Reshaping a minibinder against a RimI-like enzyme from Treponema

The target is a RimI-like enzyme from Treponema, annotated as a ribosomal protein S18 acetylase. The sequence used may be a single domain of it.

Target sequence: MKQFIVDNMLIKKCSLSDVEELAQLNKLLIKDEKSDNTMNIEELKARMHGFLENDYAAYFFMEENKIIGYALVRHTSNPMYLRQFYIDRNFRRQGKGRAALKVLLKELKTDKIDIEVLSWNEAAIKFWESCGFIERSRYMRLEK

Starting minibinder, 64 residues: MNAFQEQVWNIYLDFLRRKGDRATWADFLAELAAASRAFTPEQRKEAREMLPELRKRFEDFMRN

Folding the sequences together gives this model.
């Protein structure tokens, strides 16, 4: 008798020893979002260290002993703020993003969380809307 | 990058490492100004010349 495996995704809270891995994943997230952020790996490591030293906690999402993504959460705000959320491109099928959000919210013991999404990131916008997120405001910049 | 420029770069990285998203450009400028009391006039000029690029990088830091 073999039970179908449901919710086999594990979550691990990160420590400062994870900063290098988190920074590498952050670099991939920046590329994925087609962000205009130009920070190099030294800067990303420094910032991640500063995040974890202050108001943020980071979490790895794990499947079959592999890190498949991460989240970075400001836990000192209400609602909490999900600043970064990334699932490895090779695992972005069959609801992995939604599963990751589910285990994250359970770990945080919250049913409310804020995100920001770049306006040109149509795939991410559709994902968040499908999870029930509702737009609350727009950030706009005048370029000269 | 020469040794002095690397020193300024490391002041910037150390600032980021301590502050996370609590960082402000004004706080960085205050820390650099304090450190600059030990700089020569030539070094102060060189640090000042680095500021436009550091400002641009700081803006990226605060956005993502």
């Amino acid at each position: 008798m073999k039970q179908f495996i449901v919710d086999n995704m594990l979550i691990k809270k990160c420590s400062l020893s994870d900063v290098e891995e988190l920074a590498q994943l952050n670099k991939l997230l920046i590329k994925d979002e087609k962000s205009d952020n130009t920070m190099n790996i030294e800067e990303l490591k420094a910032r991640m260290h500063g995040f974890l030293e202050n108001d943020y906690a980071a979490y790895f999402f794990m499947e079959e002993n592999k890190i498949i993504g991460y989240a970075l959460v400001r836990h000192t705000s209400n609602p909490m703020y999900l600043r970064q959320f990334y699932i490895d491109r090779n695992f972005r099928r069959q609801g992995k993003g939604r599963a990751a959000l589910k285990v994250l919210l359970k770990e945080l013991k919250t049913d409310k969380i804020d995100i920001e999404v770049l306006s040109w990131n149509e795939a991410a916008i559709k994902f968040w809307e499908s999870c029930g997120f509702i737009e609350r405001s727009r950030y706009m910049r005048l370029e000269k | 990058m020469n040794a002095f420029q690397e020193q300024v770069w490391n002041i910037y990285l150390d600032f980021l490492r301590r502050k996370g998203d609590r960082a402000t450009w004004a706080d960085f400028l205050a820390e650099l100004a304090a450190a600059s009391r030990a700089f020569t006039p030539e070094q102060r000029k060189e640090a000042r010349e680095m500021l436009p690029e550091l400002r641009k990088r700081f803006e990226d830091f605060m956005r993502n």

The site includes a target helix bearing Glu42, Glu43, Ala46, Arg47, His49 and Gly50, the loops on either side, and strand residues such as Tyr56 and Arg83. All structures and binding effects here are computed, not measured, and may be mistaken. Every substitution is in the binder, and each mutant is built on and compared with the current lead, initially the starting design.

With asparagine in place of Lys19 and leucine in place of Arg22, predicted binding comes out weaker than for the current lead. Position 19 only grazes the target either way. Arg22, in a loop, hydrogen-bonds to the target's Asn54 and forms a salt bridge with its Asp55, whereas leucine merely rests against Asn54. Losing those polar contacts may be the cost, and the lead stays.

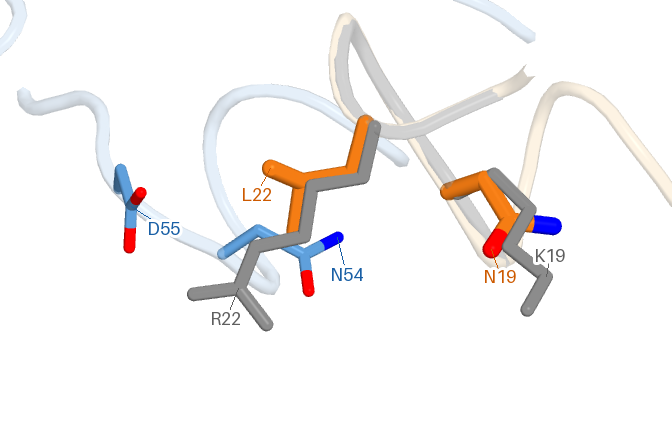
Leucine for Arg22 and asparagine for Lys19 near the target's Asn54 and Asp55, with old side chains gray, new ones orange and target residues blue. Each close-up shows one of several predicted models, with close polar atoms joined by dashes; the text follows the consensus of the predictions, so the two can differ.

The mutant bearing phenylalanine in place of Leu13 and lysine in place of Arg57 is predicted to stick far worse, and is dropped. Leu13, in the first helix, lies against the target's Glu42 and Glu43, while Arg57, in the third, pairs with Glu43 and hydrogen-bonds to the Thr38 backbone. No reliable bound arrangement emerges, so the cause is unclear.

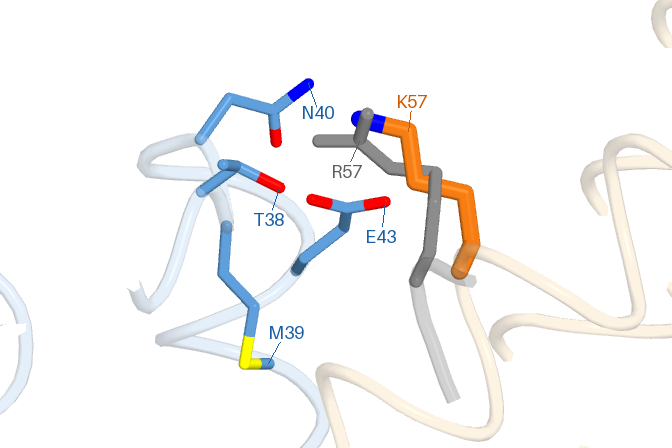
Lysine for Arg57, with the target's Thr38, Met39, Asn40 and Glu43.

Given tyrosine in place of Arg17 and tryptophan in place of Phe61, the binder is expected to bind less strongly. Tryptophan keeps phenylalanine's contacts with the target's Met39 and Arg47 and adds Ala46. Tyrosine, however, loses the backbone hydrogen bonds to the target's His49 and Gly50, and binder Arg18 loses its own to Asn54. Larger rings may unseat the helix. Neither is kept.

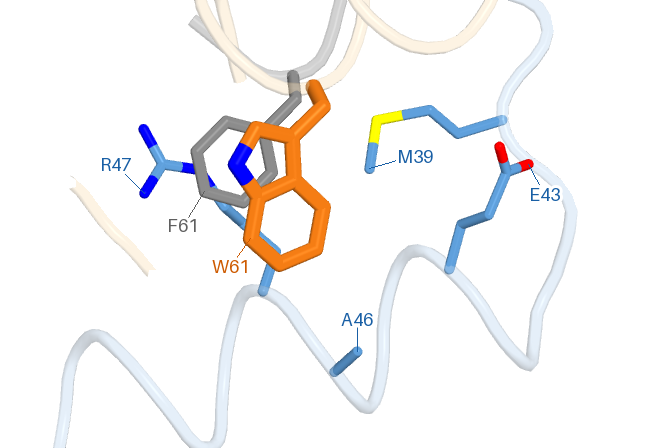
Tryptophan for Phe61, with the target's Met39, Glu43, Ala46 and Arg47.

For the mutant carrying leucine in place of Phe58, modelled association is favored over the current lead, which it replaces. Neither side chain at this third-helix position touches the target consistently, so the effect is probably indirect. Binder Tyr12 gains a hydrogen bond to the target's Glu43 and Phe61 settles against its Asn37 and Thr38, although Arg57 gives up some contact.

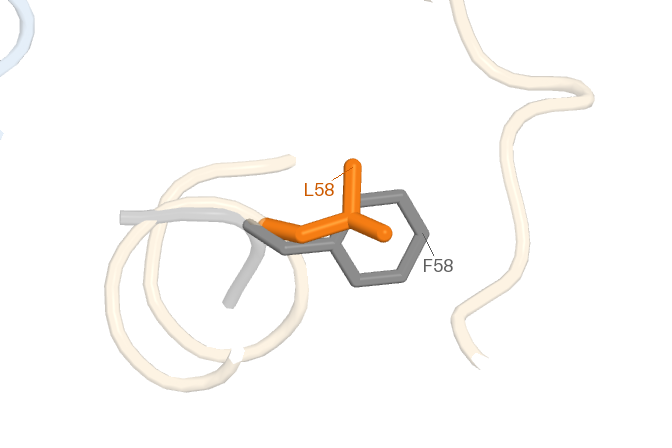
Leucine for Phe58, with no target residue close enough to be drawn.

Should alanine be put in place of Arg17 and lysine in place of Met62, recognition is predicted to improve, and both are carried forward. Alanine keeps arginine's contacts with the target's Ala46, His49 and Gly50, so a long side chain seems unnecessary. In the binder's tail, lysine retains methionine's backbone hydrogen bond to the target's Arg83, adds one to Arg47 and lies along Asn37 and Met39. Binder Leu13 also reaches the target's Ala46. Either substitution could be responsible.

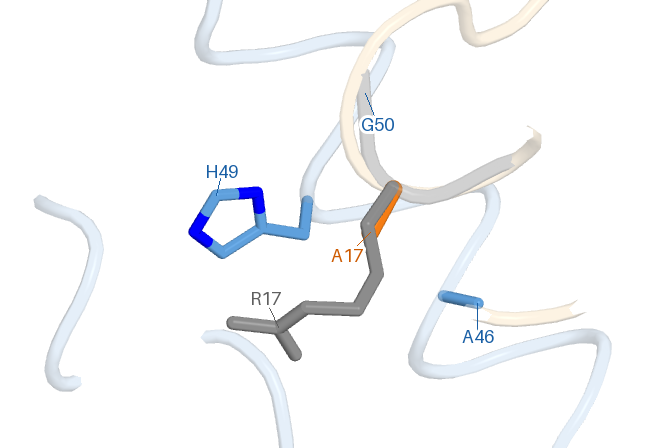
Alanine for Arg17, with the target's Ala46, His49 and Gly50.

Set against the current lead, lysine in place of Leu16 rates far worse in predicted binding. Leucine nestles against the target's Glu43 and Ala46, and the mutant finds no convincing placement. Although a nearby glutamate might seem to invite lysine, this spot probably needs nonpolar packing, and burying a charge is costly. Leucine stays.

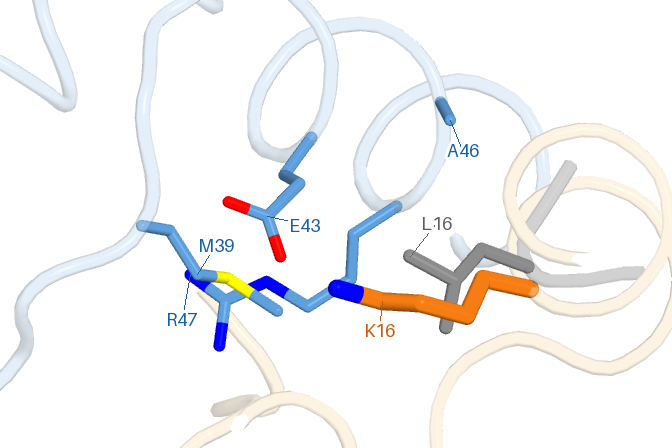
Lysine for Leu16, laid onto the earlier design's pose, with the target's Met39, Glu43, Ala46 and Arg47.

With lysine in place of Arg57 and aspartate in place of Lys62, computed binding comes out weaker, so the lead holds. Lys57 preserves the salt bridge to the target's Glu43. Aspartate trades the contacts of Lys62 for a hydrogen bond to the target's Ser35 and sits near its Asp36, where like charges may repel.

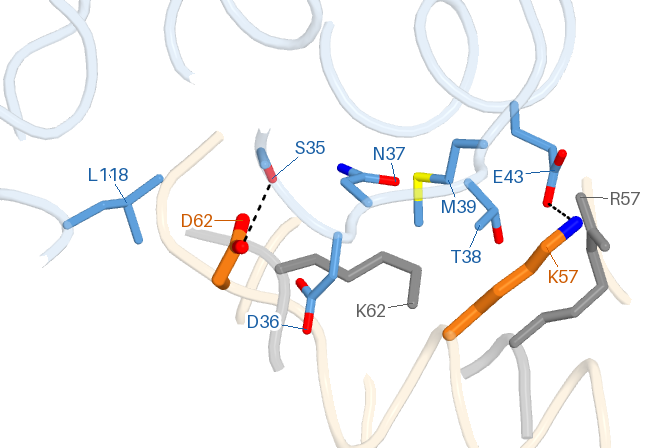
Aspartate for Lys62 and lysine for Arg57, with the target's Ser35, Asp36, Asn37, Thr38, Met39, Glu43 and Leu118.

The binder bearing histidine in place of Arg18 and asparagine in place of Lys19 is predicted to stick less well, and is set aside. Position 18 keeps its backbone hydrogen bond to the target's Asn54, and position 19 remains marginal. Apart from binder Leu13 slipping off the target's Ala46, the contacts offer little explanation.

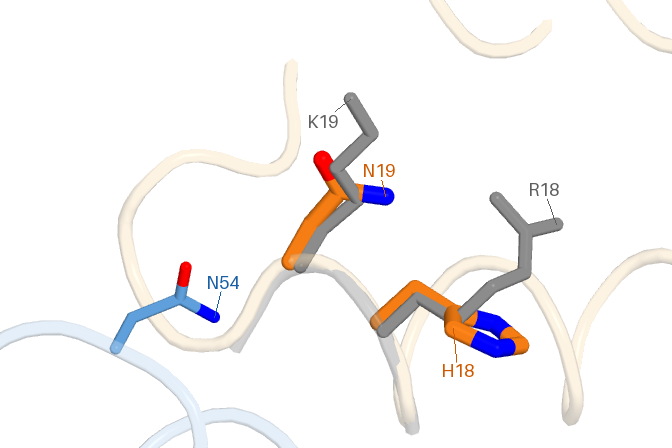
Histidine for Arg18 and asparagine for Lys19, with the target's Asn54.

If phenylalanine is put in place of both Trp9 and Tyr12, the binder is expected to bind far less strongly. Both new rings still touch the target's Glu43, but they lack the tryptophan NH that hydrogen-bonds to its Glu42 and the tyrosine hydroxyl that bonds to Glu43. Binder Lys62 also loses contacts. These acids seem to want donors as well as rings, and the original pair stays.

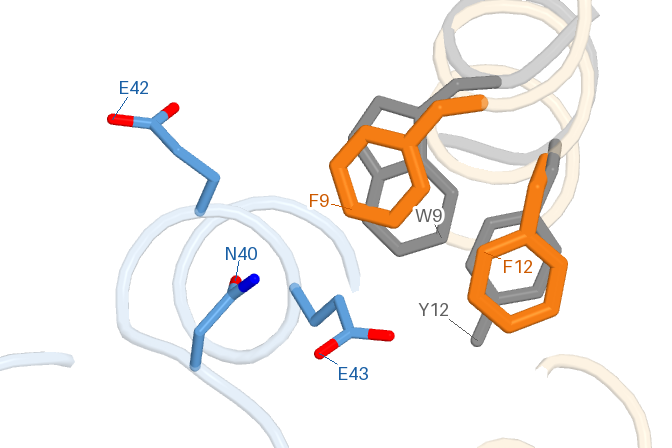
Phenylalanine for Trp9 and Tyr12, with the target's Asn40, Glu42 and Glu43.

For the mutant carrying lysine in place of Arg22 and arginine in place of Phe61, predicted association is favored, making it the current lead. Lysine loses the hydrogen bond to the target's Asn54 but keeps the Asp55 salt bridge. Phe61 has by now shifted against the target's Arg141, whereas arginine pairs with its Glu116 and leans on Tyr139. That new charge pair is a plausible, though unisolated, source of the gain.

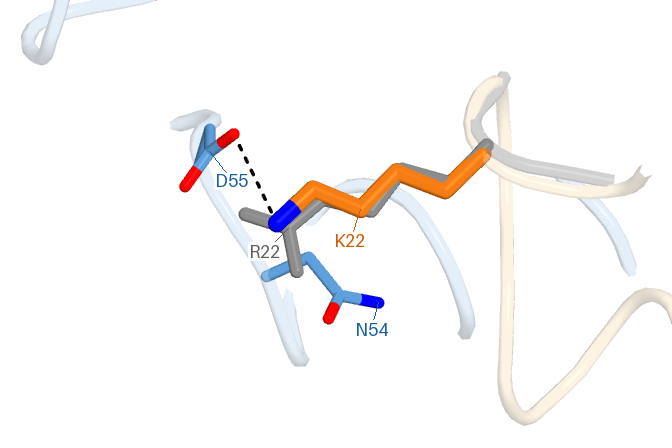
Lysine for Arg22, with the target's Asn54 and Asp55.

Should valine be put in place of Ala17 and methionine in place of Lys19, modelled recognition deteriorates sharply, and both are discarded. Contacts at both positions are unchanged and do not explain this. Valine is a poorer helix former than alanine, and methionine removes a positive charge, so either might matter.

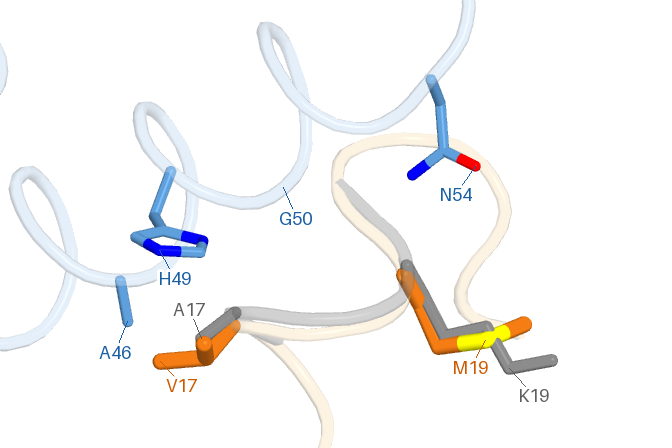
Valine for Ala17 and methionine for Lys19, with the target's Ala46, His49, Gly50 and Asn54.

Compared with the current lead, lysine in place of Tyr12 with methionine in place of Leu16 is far worse in predicted binding. No dependable complex is found. Both original residues cover the target's Glu43, and flexible chains may fail to reproduce their fit, including tyrosine's hydrogen bond. The lead is unchanged.

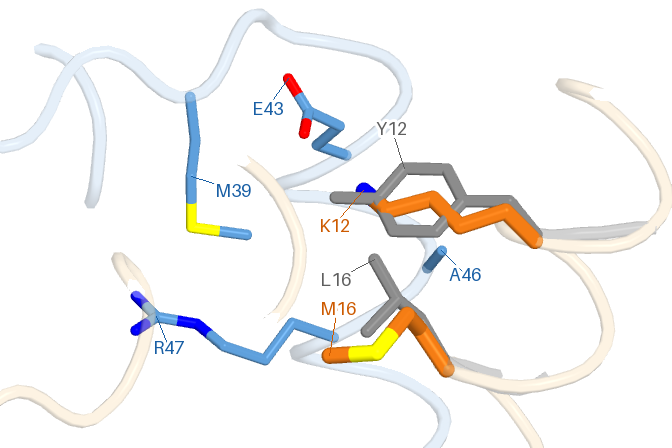
Methionine for Leu16 and lysine for Tyr12, laid onto the earlier design's pose, with the target's Met39, Glu43, Ala46 and Arg47.

With lysine alone in place of Arg57, predicted binding comes out about equal, and arginine is retained. Either forms the salt bridge with the target's Glu43. This points to Phe13 and Asp62 as the likelier causes of the earlier losses involving Lys57, although those arose in different leads.

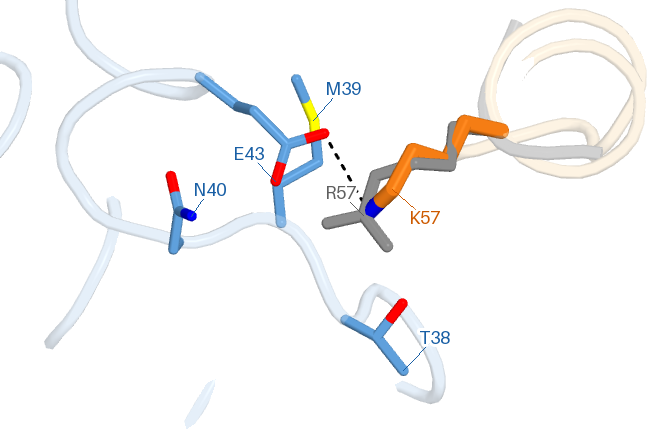
Lysine for Arg57, with the target's Thr38, Met39, Asn40 and Glu43.

The binder bearing methionine in place of Leu13 and glutamine in place of Asp21 is predicted to stick far worse, and is not kept. Methionine misses the target's Ala46. In the binder's loop, neutral glutamine reduces a salt bridge with the target's Arg83 to a hydrogen bond and loses hold of its Tyr56. Binder Trp9 also lets go of the target's Glu42, suggesting that the disturbance spreads.

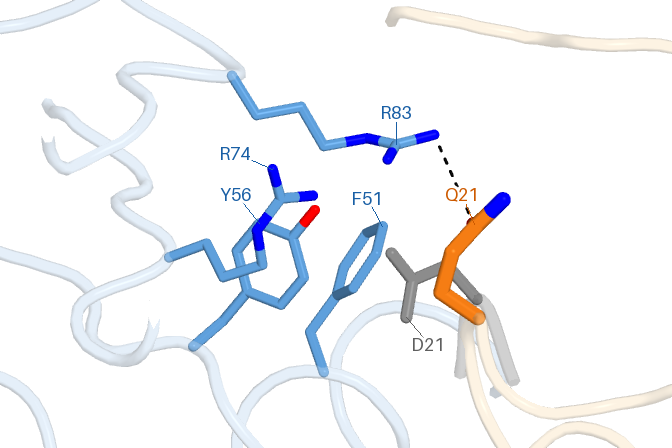
Glutamine for Asp21, with the target's Phe51, Tyr56, Arg74 and Arg83.

Given arginine in place of Lys22 and asparagine in place of Arg57, the binder is expected to bind far less strongly, so the lead stands. The mutant has no credible docked position. Earlier leads accommodate Arg22, so suspicion falls on asparagine, which is short, neutral and unable to form a salt bridge with the target's Glu43.

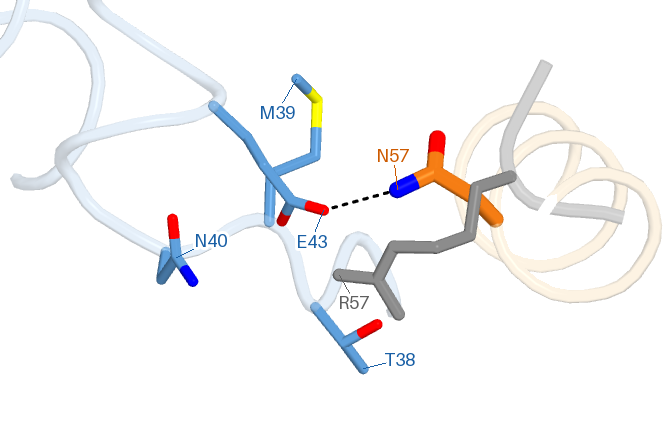
Asparagine for Arg57, with the target's Thr38, Met39, Asn40 and Glu43.

For the mutant carrying arginine in place of Ala17 and glutamine in place of Asn64, computed association is disfavored, and neither is adopted. Position 17 keeps its contacts. At the binder's tip, the longer glutamine preserves backbone hydrogen bonds to the target's Asn26, Arg47 and Gln84, but loses asparagine's bonds to Glu33 and Ser35 and its contact with Ile30. That poorer fit may contribute.

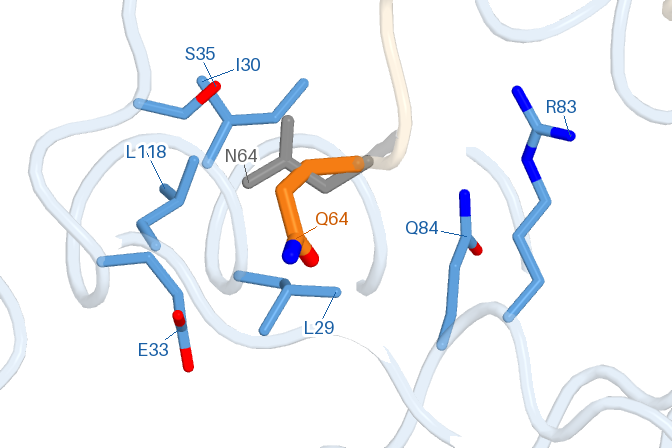
Glutamine for Asn64, with the target's Leu29, Ile30, Glu33, Ser35, Arg83, Gln84 and Leu118.

The best design overall carries Ala17, Lys22, Leu58, Arg61 and Lys62. It is predicted to bind far better than the starting design, with a confidently modelled interface.

Final sequence: MNAFQEQVWNIYLDFLARKGDKATWADFLAELAAASRAFTPEQRKEAREMLPELRKRLEDRKRN

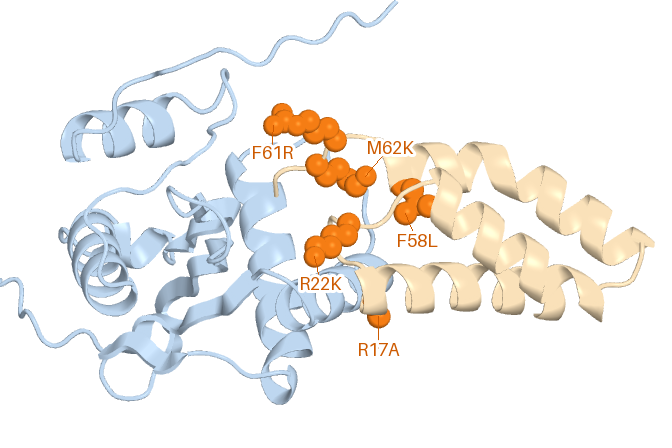
The whole final complex, with the target pale blue, the binder pale orange and side chains that differ from the start as orange spheres.

The predictions favor a first helix fitted closely to the target's Glu42, Glu43 and Ala46, using hydrogen-bonding aromatics at binder positions 9 and 12 and leucines at 13 and 16. Alanine suffices at 17, where the backbone bonds to the target's His49 and Gly50. Around this core, they favor complementary charges: binder Asp21 for the target's Arg83, a positive residue at 22 for Asp55, arginine or lysine at 57 for Glu43, and arginine at 61 for Glu116. The binder's tail does well with Lys62 and a compact, polar Asn64, supported by leucine at 58.

The predictions disfavor lysine at binder position 16. Less certainly, since these substitutions come in pairs, they argue against removing the donors at 9 and 12, enlarging Leu13, placing tyrosine or valine at 17, replacing Lys19, neutralizing 21, 22 or 57, or putting an acid at 62 beside the target's Asp36.